A phenylalanine sits on a helix of this target with charged residues on either side: an oily, aromatic patch in a polar neighbourhood. What should a binder put around it? The target is the molybdenum cofactor carrier protein from Verrucomicrobiales, and the binder is a nanobody, numbered straight along its chain.

Target sequence: MKRLKVVGVMGCGHQGHEEFSLPLGRMLARLEVHLLTGGGSGVMQSVSEGFHSVAERPGLVLGILPGSHGNGSPVPPEGYPNKYVELVIRTHLPDRGEDGVSILSRNAINITTSDAVIILPGGSGTASEAKLAREFDKPVIGFGGGGSLLNINQAESLAEVEQFLRAAL

Starting nanobody: QVQLQESGGGLVQAGGSLRLSCAASGYTVSTLPHGWYRQAPGKEREFVAAIFRKGSTGYADSVKGRFTISRDNAKNTVYLQMNSLKPEDTAVYYCAAVSYGPGFEYYWGQGTQVTVSS

Here is the predicted structure of the unmutated complex.
Amino acid sequence: MKRLKVVGVMGCGHQGHEEFSLPLGRMLARLEVHLLTGGGSGVMQSVSEGFHSVAERPGLVLGILPGSHGNGSPVPPEGYPNKYVELVIRTHLPDRGEDGVSILSRNAINITTSDAVIILPGGSGTASEAKLAREFDKPVIGFGGGGSLLNINQAESLAEVEQFLRAAL
Amino acid sequence: QVQLQESGGGLVQAGGSLRLSCAASGYTVSTLPHGWYRQAPGKEREFVAAIFRKGSTGYADSVKGRFTISRDNAKNTVYLQMNSLKPEDTAVYYCAAVSYGPGFEYYWGQGTQVTVSS
């Protein structure tokens, strides 16, 4: 058995941007990759839904979840994991969203685990993951305008995302 | 071995400024990301600011525009410039670093008290 590559997908935590995330998830599911997200709602859920909807797929939906505040609890916050996460990784790291650049955020683990990173539209939490991808020299591309304000190269189509992945993985 | 020591805390009136220092030893400050965190009595520790190895920074919304994280490689020190201080900024401030070596290792300073009087 060979280790599959891991594709991290980052984006808005409360809007799914399904016009991008669902087809992206379906395309990734046909590749020999695992899908990795932070395990929450929004883009994390809709890209996982797209991936999960493909019946015969080599990879899994992975979620690396935040912990809760207080005493370093590894219990995930409400809403984590979304229902499409197949393999859950718990952390004790409670900072998330706007605090996603914190060294107490699981976002560094998500990014360091990813072999390539795709940025969909999102807010300050998504911007933090784009900054971390650069910090760790991970291949990174925007889709649907994700990360455009951070001078991240943009894919104009799923075909361009797939081409990026073939070069990066 | 990585060690961090904070200094520069104290009592200041609202609207004033302080600069906190985090002197690093056992490593070169530019090789690790750093953050500032704070904890007020009875509250959870909260994120304040971060600086990454390549110089990118990030801030909590509550301090954005008032606080600036920076580093001086010649002095091997990370700074937090705190302007327009409010009583709500009263807390113990901690400097932290993370090493991404054979695992994620987190290093913390002892903390420095900042008290903002109205």

Nothing here was measured in a lab: a prediction model supplied the structures, and its own score for the interface decided whether each mutation helped.

The phenylalanine is F136 of the target. Nearby are the target's K131, R134, E135 and D137, and beside them runs a loop from V101 to L104. In the starting model, the binder's F52 packs against V101, L132 and E135, its Y100 covers F136, and its K54 pairs with D137. Each mutant below is compared with the best design so far.

## Methionine at 106

Y106 sits in the binder's CDR3. What happens if it becomes methionine, Y106M?

Predicted binding is much weaker, and the starting design stays the best so far. Y106 lies against the target's I103 and hydrogen-bonds to its backbone. With M106, the model finds no placement it trusts. Methionine is oily but lacks tyrosine's hydroxyl, so the lost polar contact probably matters.

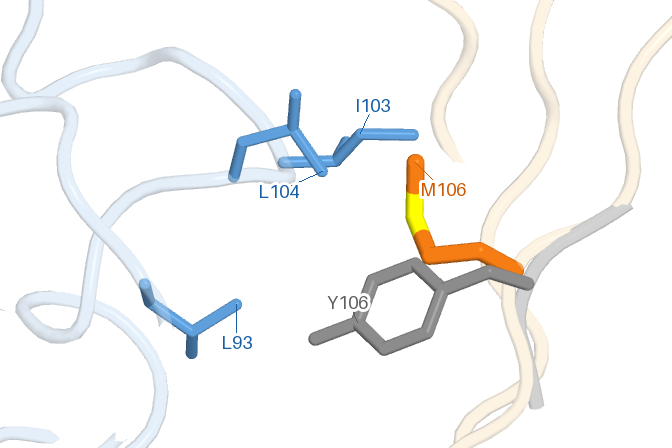
Y106M laid onto the earlier design's pose, near target residues L93, I103 and L104, with the old side chain gray, the new one orange and the target's residues blue. Only one of the repeated predictions is pictured each time, with dashes for its possible hydrogen bonds; the text follows the consensus of the predictions, so the two can differ.

## Glutamate at 106

Could the same position take a charged side chain instead, Y106E?

Predicted affinity is higher, and this mutant becomes the best design so far. E106 gives up I103 but hydrogen-bonds to the target's H92 and rests against L104. An acidic group suits a polar partner such as histidine, which may explain the gain. Other contacts move too: F52 now reaches I103 and F136, while A50 loses V101.

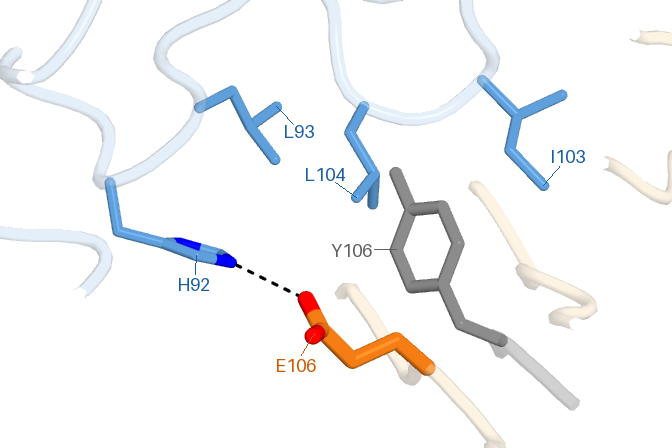
Y106E, with target residues H92, L93, I103 and L104.

## Three changes across CDR1 and CDR2

Now take G35M in CDR1 together with R53K and S56N in CDR2. Does the trio help?

No: predicted binding is far weaker, and the E106 design is kept. Before the change, G35 only grazes the target's I103, the backbone of R53 hydrogen-bonds to E135, and S56 hydrogen-bonds to E135 as well. Afterwards none of the three has a reliable position. The mutations came together, so the blame can't be assigned.

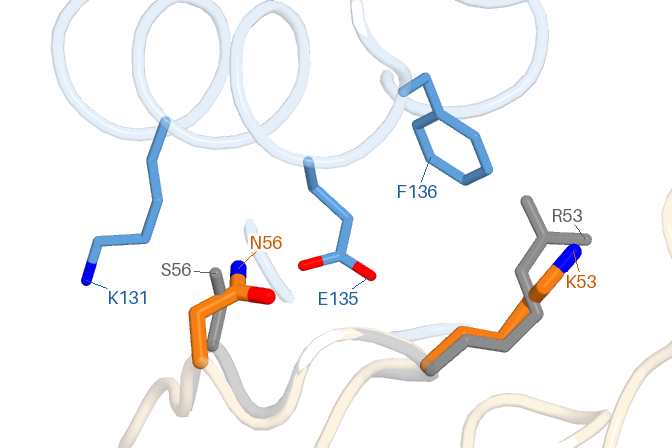
R53K and S56N laid onto the earlier design's pose, near target residues K131, E135 and F136.

## Methionine at 52

F52, in CDR2, is a large aromatic residue. Will a flexible oily one do, F52M?

Predicted affinity drops sharply, so F52 stays. It packs against five target residues, V101, I103, L132, E135 and F136, and the model can't place M52 with confidence. Methionine is oily too, so the missing aromatic ring is the likely reason.

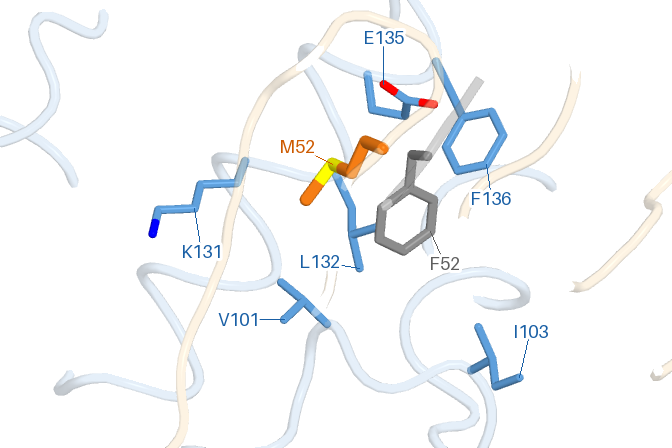
F52M, with target residues V101, I103, K131, L132, E135 and F136.

## Tyrosine at 104

F104 is in CDR3. What does adding a hydroxyl do, F104Y?

Predicted binding is practically unchanged, and the best design so far keeps F104. The phenylalanine touches the target's H92, L93 and I109; the tyrosine keeps H92 and I109 but not L93. Both are aromatic and similar in size, which fits the small effect.

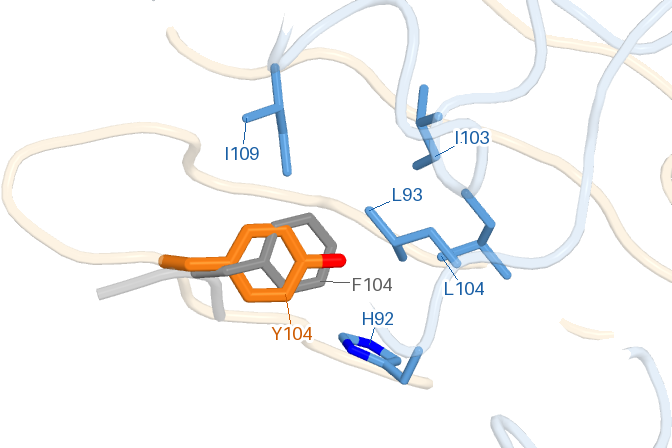
F104Y, with target residues H92, L93, I103, L104 and I109.

## Tyrosine at 57

T57 lies near the end of CDR2. Is there any use for a much larger side chain there, T57Y?

Predicted binding is stronger, and Y57 is carried forward. Yet the contacts hardly say why. The backbone of T57 hydrogen-bonds to the target's K131, while Y57 only skims that residue. Next door, the backbone of S56 gains a hydrogen bond to E135, which may be part of the answer.

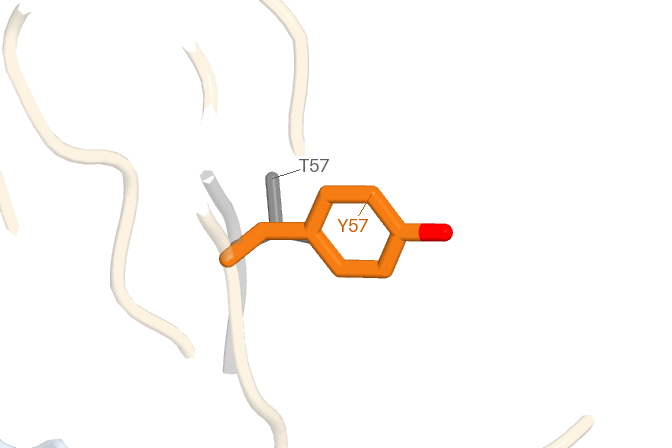
T57Y, with no target residue close enough to be drawn.

## Proline at 100

Y100, in CDR3, is the binder residue that covers F136. Can proline replace it, Y100P?

Predicted affinity is far lower, and Y100 stays. The tyrosine packs against the target's A108, I109 and F136 and hydrogen-bonds to the backbone of I103; P100 keeps only F136. The binder's Y37 also loses I103, and E44 loses H69, although P33 picks up I103 and E135. Losing an aromatic ring and its hydroxyl together is a plausible cause.

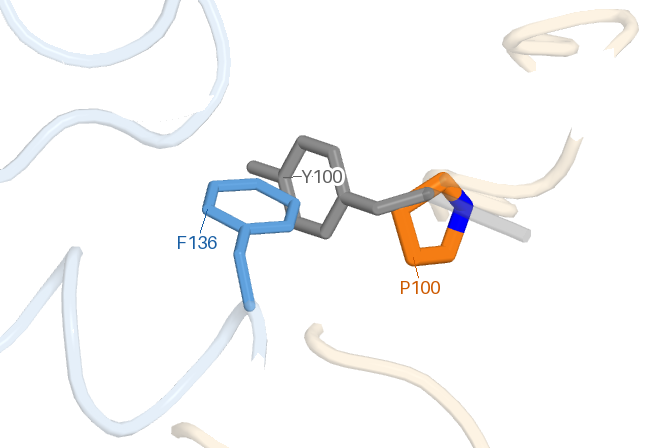
Y100P, with the old binder laid onto the new pose, near target residue F136.

## Tyrosine at 52

Methionine failed at position 52. What about keeping the ring and adding a hydroxyl, F52Y?

Predicted binding is stronger, and Y52 joins the best design so far. It keeps all five of the contacts F52 made and adds hydrogen bonds to the backbone of the target's V101 and S102. That extra polar reach probably outweighs a loss elsewhere, where Y100 gives up its hydrogen bond to I103.

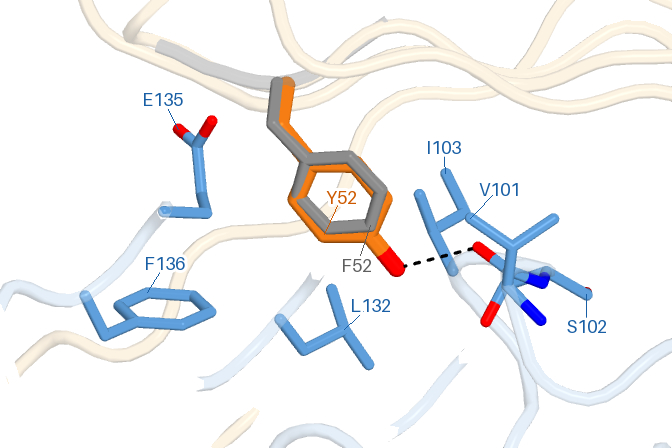
F52Y, with target residues V101, S102, I103, L132, E135 and F136.

## Tryptophan at 96

A96 is a small residue in CDR3. Is there room for the largest side chain of all, A96W?

Predicted affinity is much lower, and A96 is kept. The alanine comes only just within reach of the target's I103, and the model can't settle where W96 goes. The likely problem is bulk.

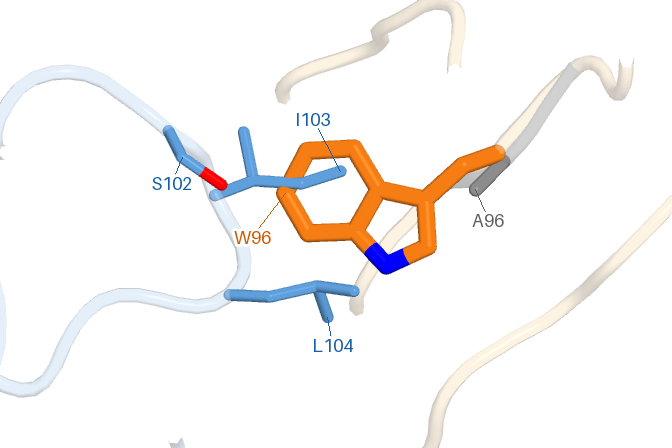
A96W laid onto the earlier design's pose, near target residues S102, I103 and L104.

## Three polar swaps

Consider Y59T in CDR2 with Y100H and E106S in CDR3. Can this mutant hold on?

Predicted binding is far weaker, and none of the three is kept. The whole binder shifts. S106 has no lasting contact, where E106 held H92 and L104. H100 touches E135 and F136 but loses A108, and T59 passes near E98 instead of V101. Y37 also loses I103. The separate effects can't be told apart.

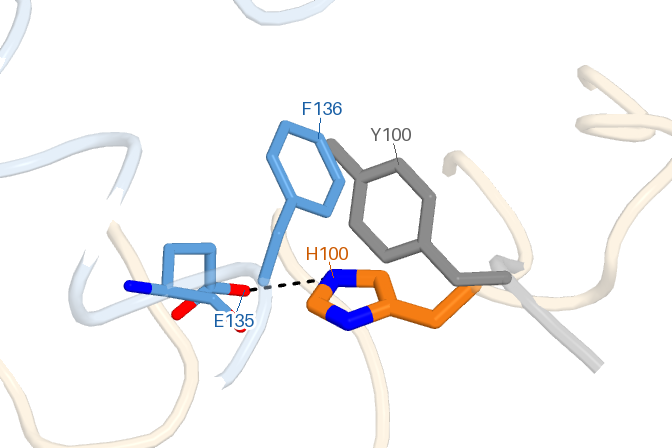
Y100H, with the old binder laid onto the new pose, near target residues E135 and F136.

## A second trio, with 104 again

F104Y returns, this time with T31S in CDR1 and S56T in CDR2. Does the company change the result?

Predicted affinity is higher, and all three mutations are carried forward. Residue 31 has no lasting target contact before or after. T56 keeps both hydrogen bonds to E135, one from its backbone, but no longer touches K131. Y104 holds H92 and L93 and adds I109, while Y100 regains its hydrogen bond to the backbone of I103. Which mutation earns the gain is not yet clear.

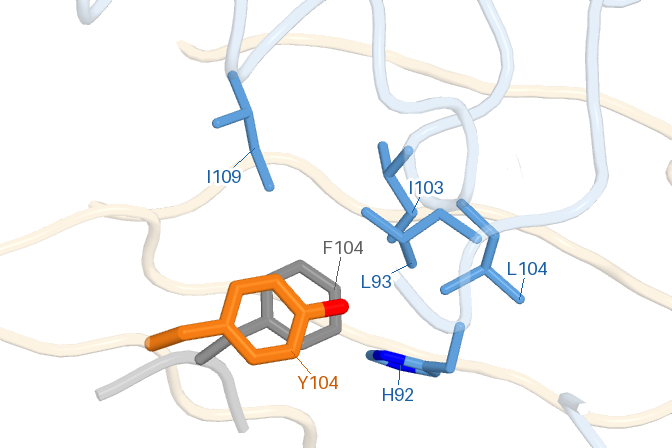
F104Y, with target residues H92, L93, I103, L104 and I109.

## Threonine back at 31

One of those three can be checked by reversing it. What does S31T do?

Predicted binding stays about the same, so S31 remains. Neither side chain has a steady contact with the target, which fits. The previous gain therefore probably rests on S56T, F104Y or the pair.

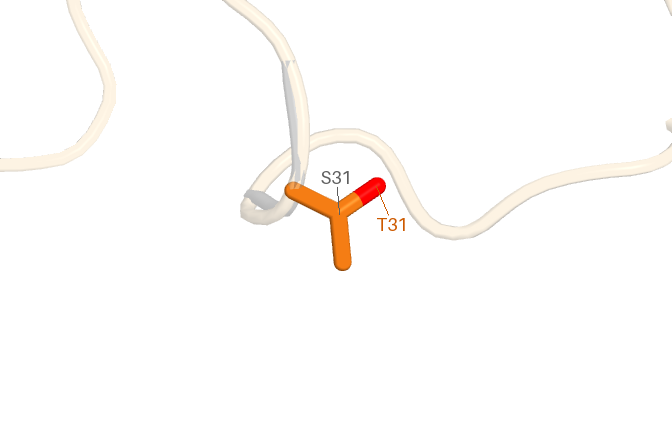
S31T, with no target residue close enough to be drawn.

## Glycine, isoleucine and alanine

Next come Y52G and G55I in CDR2, with V98A in CDR3. What is left of the interface?

Predicted affinity falls steeply, and the best design so far is unchanged. Y52 had five packing contacts and two hydrogen bonds, G55 lay near E135, and V98 packed against I103. None of the replacements is placed reliably. Losing the ring at 52 may weigh heavily, but the trio doesn't isolate it.

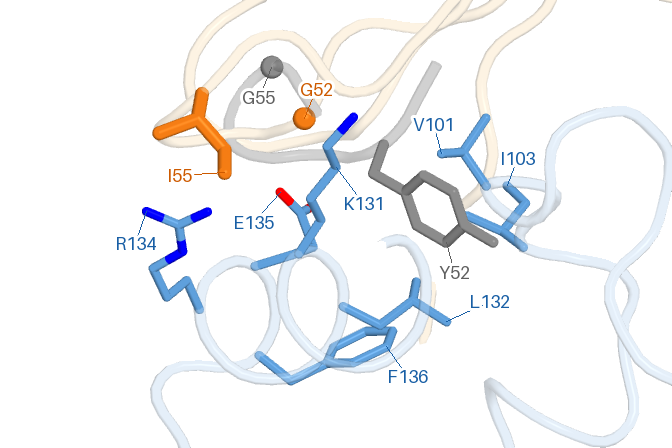
Y52G and G55I, with target residues V101, I103, K131, L132, R134, E135 and F136.

## Isoleucine at 53

R53, in CDR2, carries a positive charge and sits by the acidic E135. Does removing that charge matter, R53I?

Barely: predicted affinity is about the same, and R53 is kept. In the best design so far, its only listed contact is a hydrogen bond from its backbone to E135, and I53 makes the same one. The side chain seems to contribute little here.

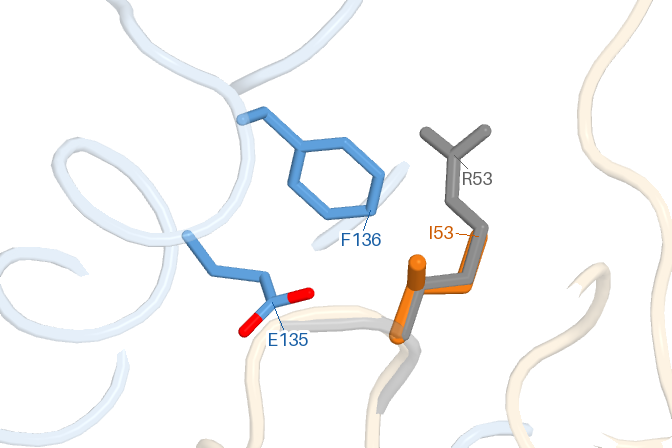
R53I, with target residues E135 and F136.

## Aspartate at 54

K54 is the neighbouring positive charge. What if its sign is reversed, K54D?

Predicted binding is far weaker, and K54 stays. The lysine forms a salt bridge with the target's D137, packs against E135 and D137, and hydrogen-bonds to E135 through its backbone. D54 has no dependable position. Putting a negative charge beside two acids would be expected to repel.

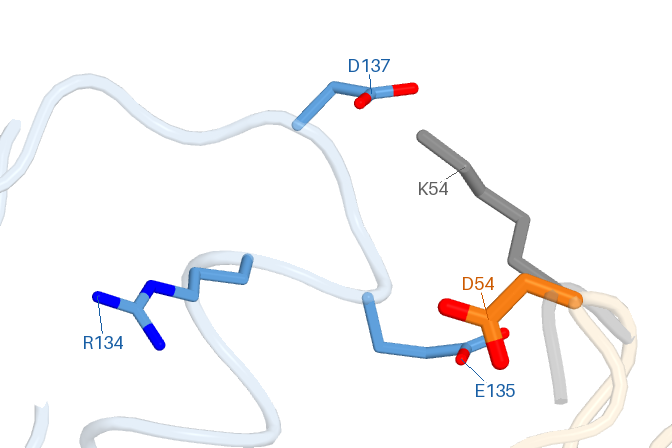
K54D laid onto the earlier design's pose, near target residues R134, E135 and D137.

## Asparagine at 54, with two more

Would a neutral residue be gentler? K54N is tried with A96L and E106Q in CDR3.

Predicted affinity is again far lower, and all three are dropped. The salt bridge to D137 and E106's contacts with H92 and L104 are no longer seen in any trustworthy arrangement. Losing the lysine's charge may contribute, but so may either partner.

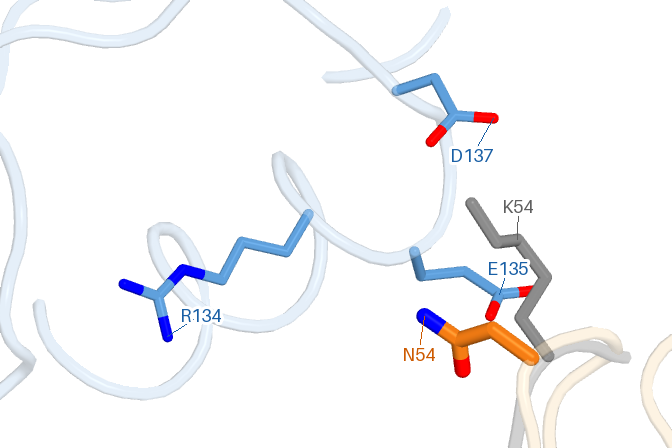
K54N, with target residues R134, E135 and D137.

## Leucine at 55

G55 has no side chain to speak of. Can leucine fill the space, G55L?

Predicted binding is much weaker, and G55 stays. The glycine lies close to E135 without really packing on it, and L55 finds no settled place. Added bulk is the probable cause.

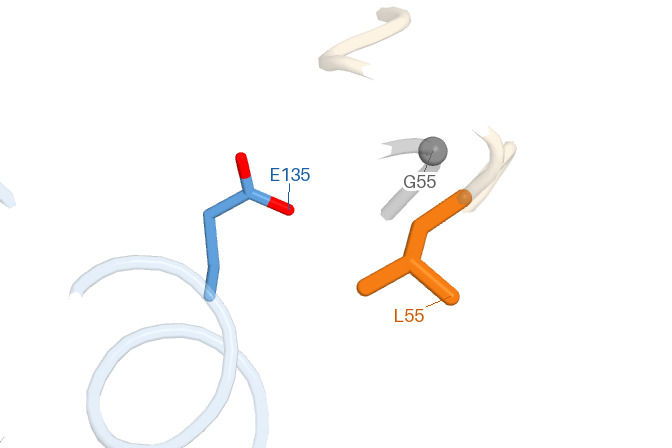
G55L laid onto the earlier design's pose, near target residue E135.

## What this target wants

The best design overall is the mutant that brought in S31, T56 and Y104, on top of E106, Y57 and Y52. Its predicted binding is far stronger than the starting design's.

Final nanobody: QVQLQESGGGLVQAGGSLRLSCAASGYTVSSLPHGWYRQAPGKEREFVAAIYRKGTYGYADSVKGRFTISRDNAKNTVYLQMNSLKPEDTAVYYCAAVSYGPGYEEYWGQGTQVTVSS

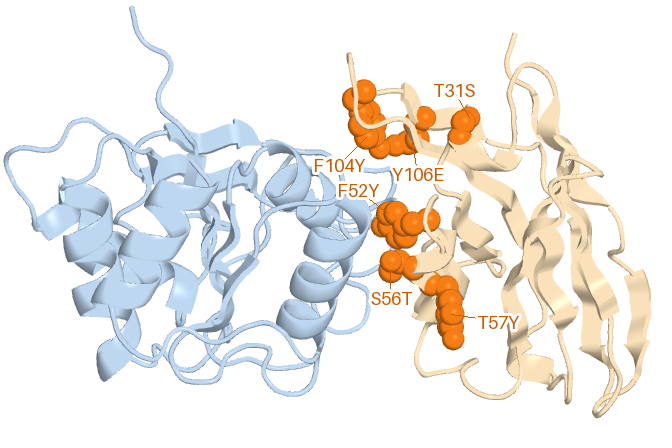
The whole final complex, target pale blue and binder pale orange, with the side chains that differ from the start as orange spheres.

The predictions favor an aromatic residue at 52, best as tyrosine, which can pack around F136 and hydrogen-bond to the V101 and S102 backbone. They favor tyrosine at 100, over A108, I109 and F136; proline fails there, and histidine fails in company. Position 54 wants a positive charge facing D137, and certainly not a negative one.

At 106, glutamate beats tyrosine, with H92 as its partner, and methionine does badly; serine and glutamine were tried only in losing groups. An aromatic residue suits 104, where tyrosine is neutral alone and part of a gain in company. Threonine at 56 shares that gain, and tyrosine at 57 helps for reasons the contacts leave open.

Keep 55 as glycine and 96 small, since bulk at either is predicted to cost a great deal. Positions 31 and 53 look tolerant of the single changes tried, S31T and R53I. One untested spot remains: the binder's D61 sits near the target's E98, two negative charges that would be expected to repel.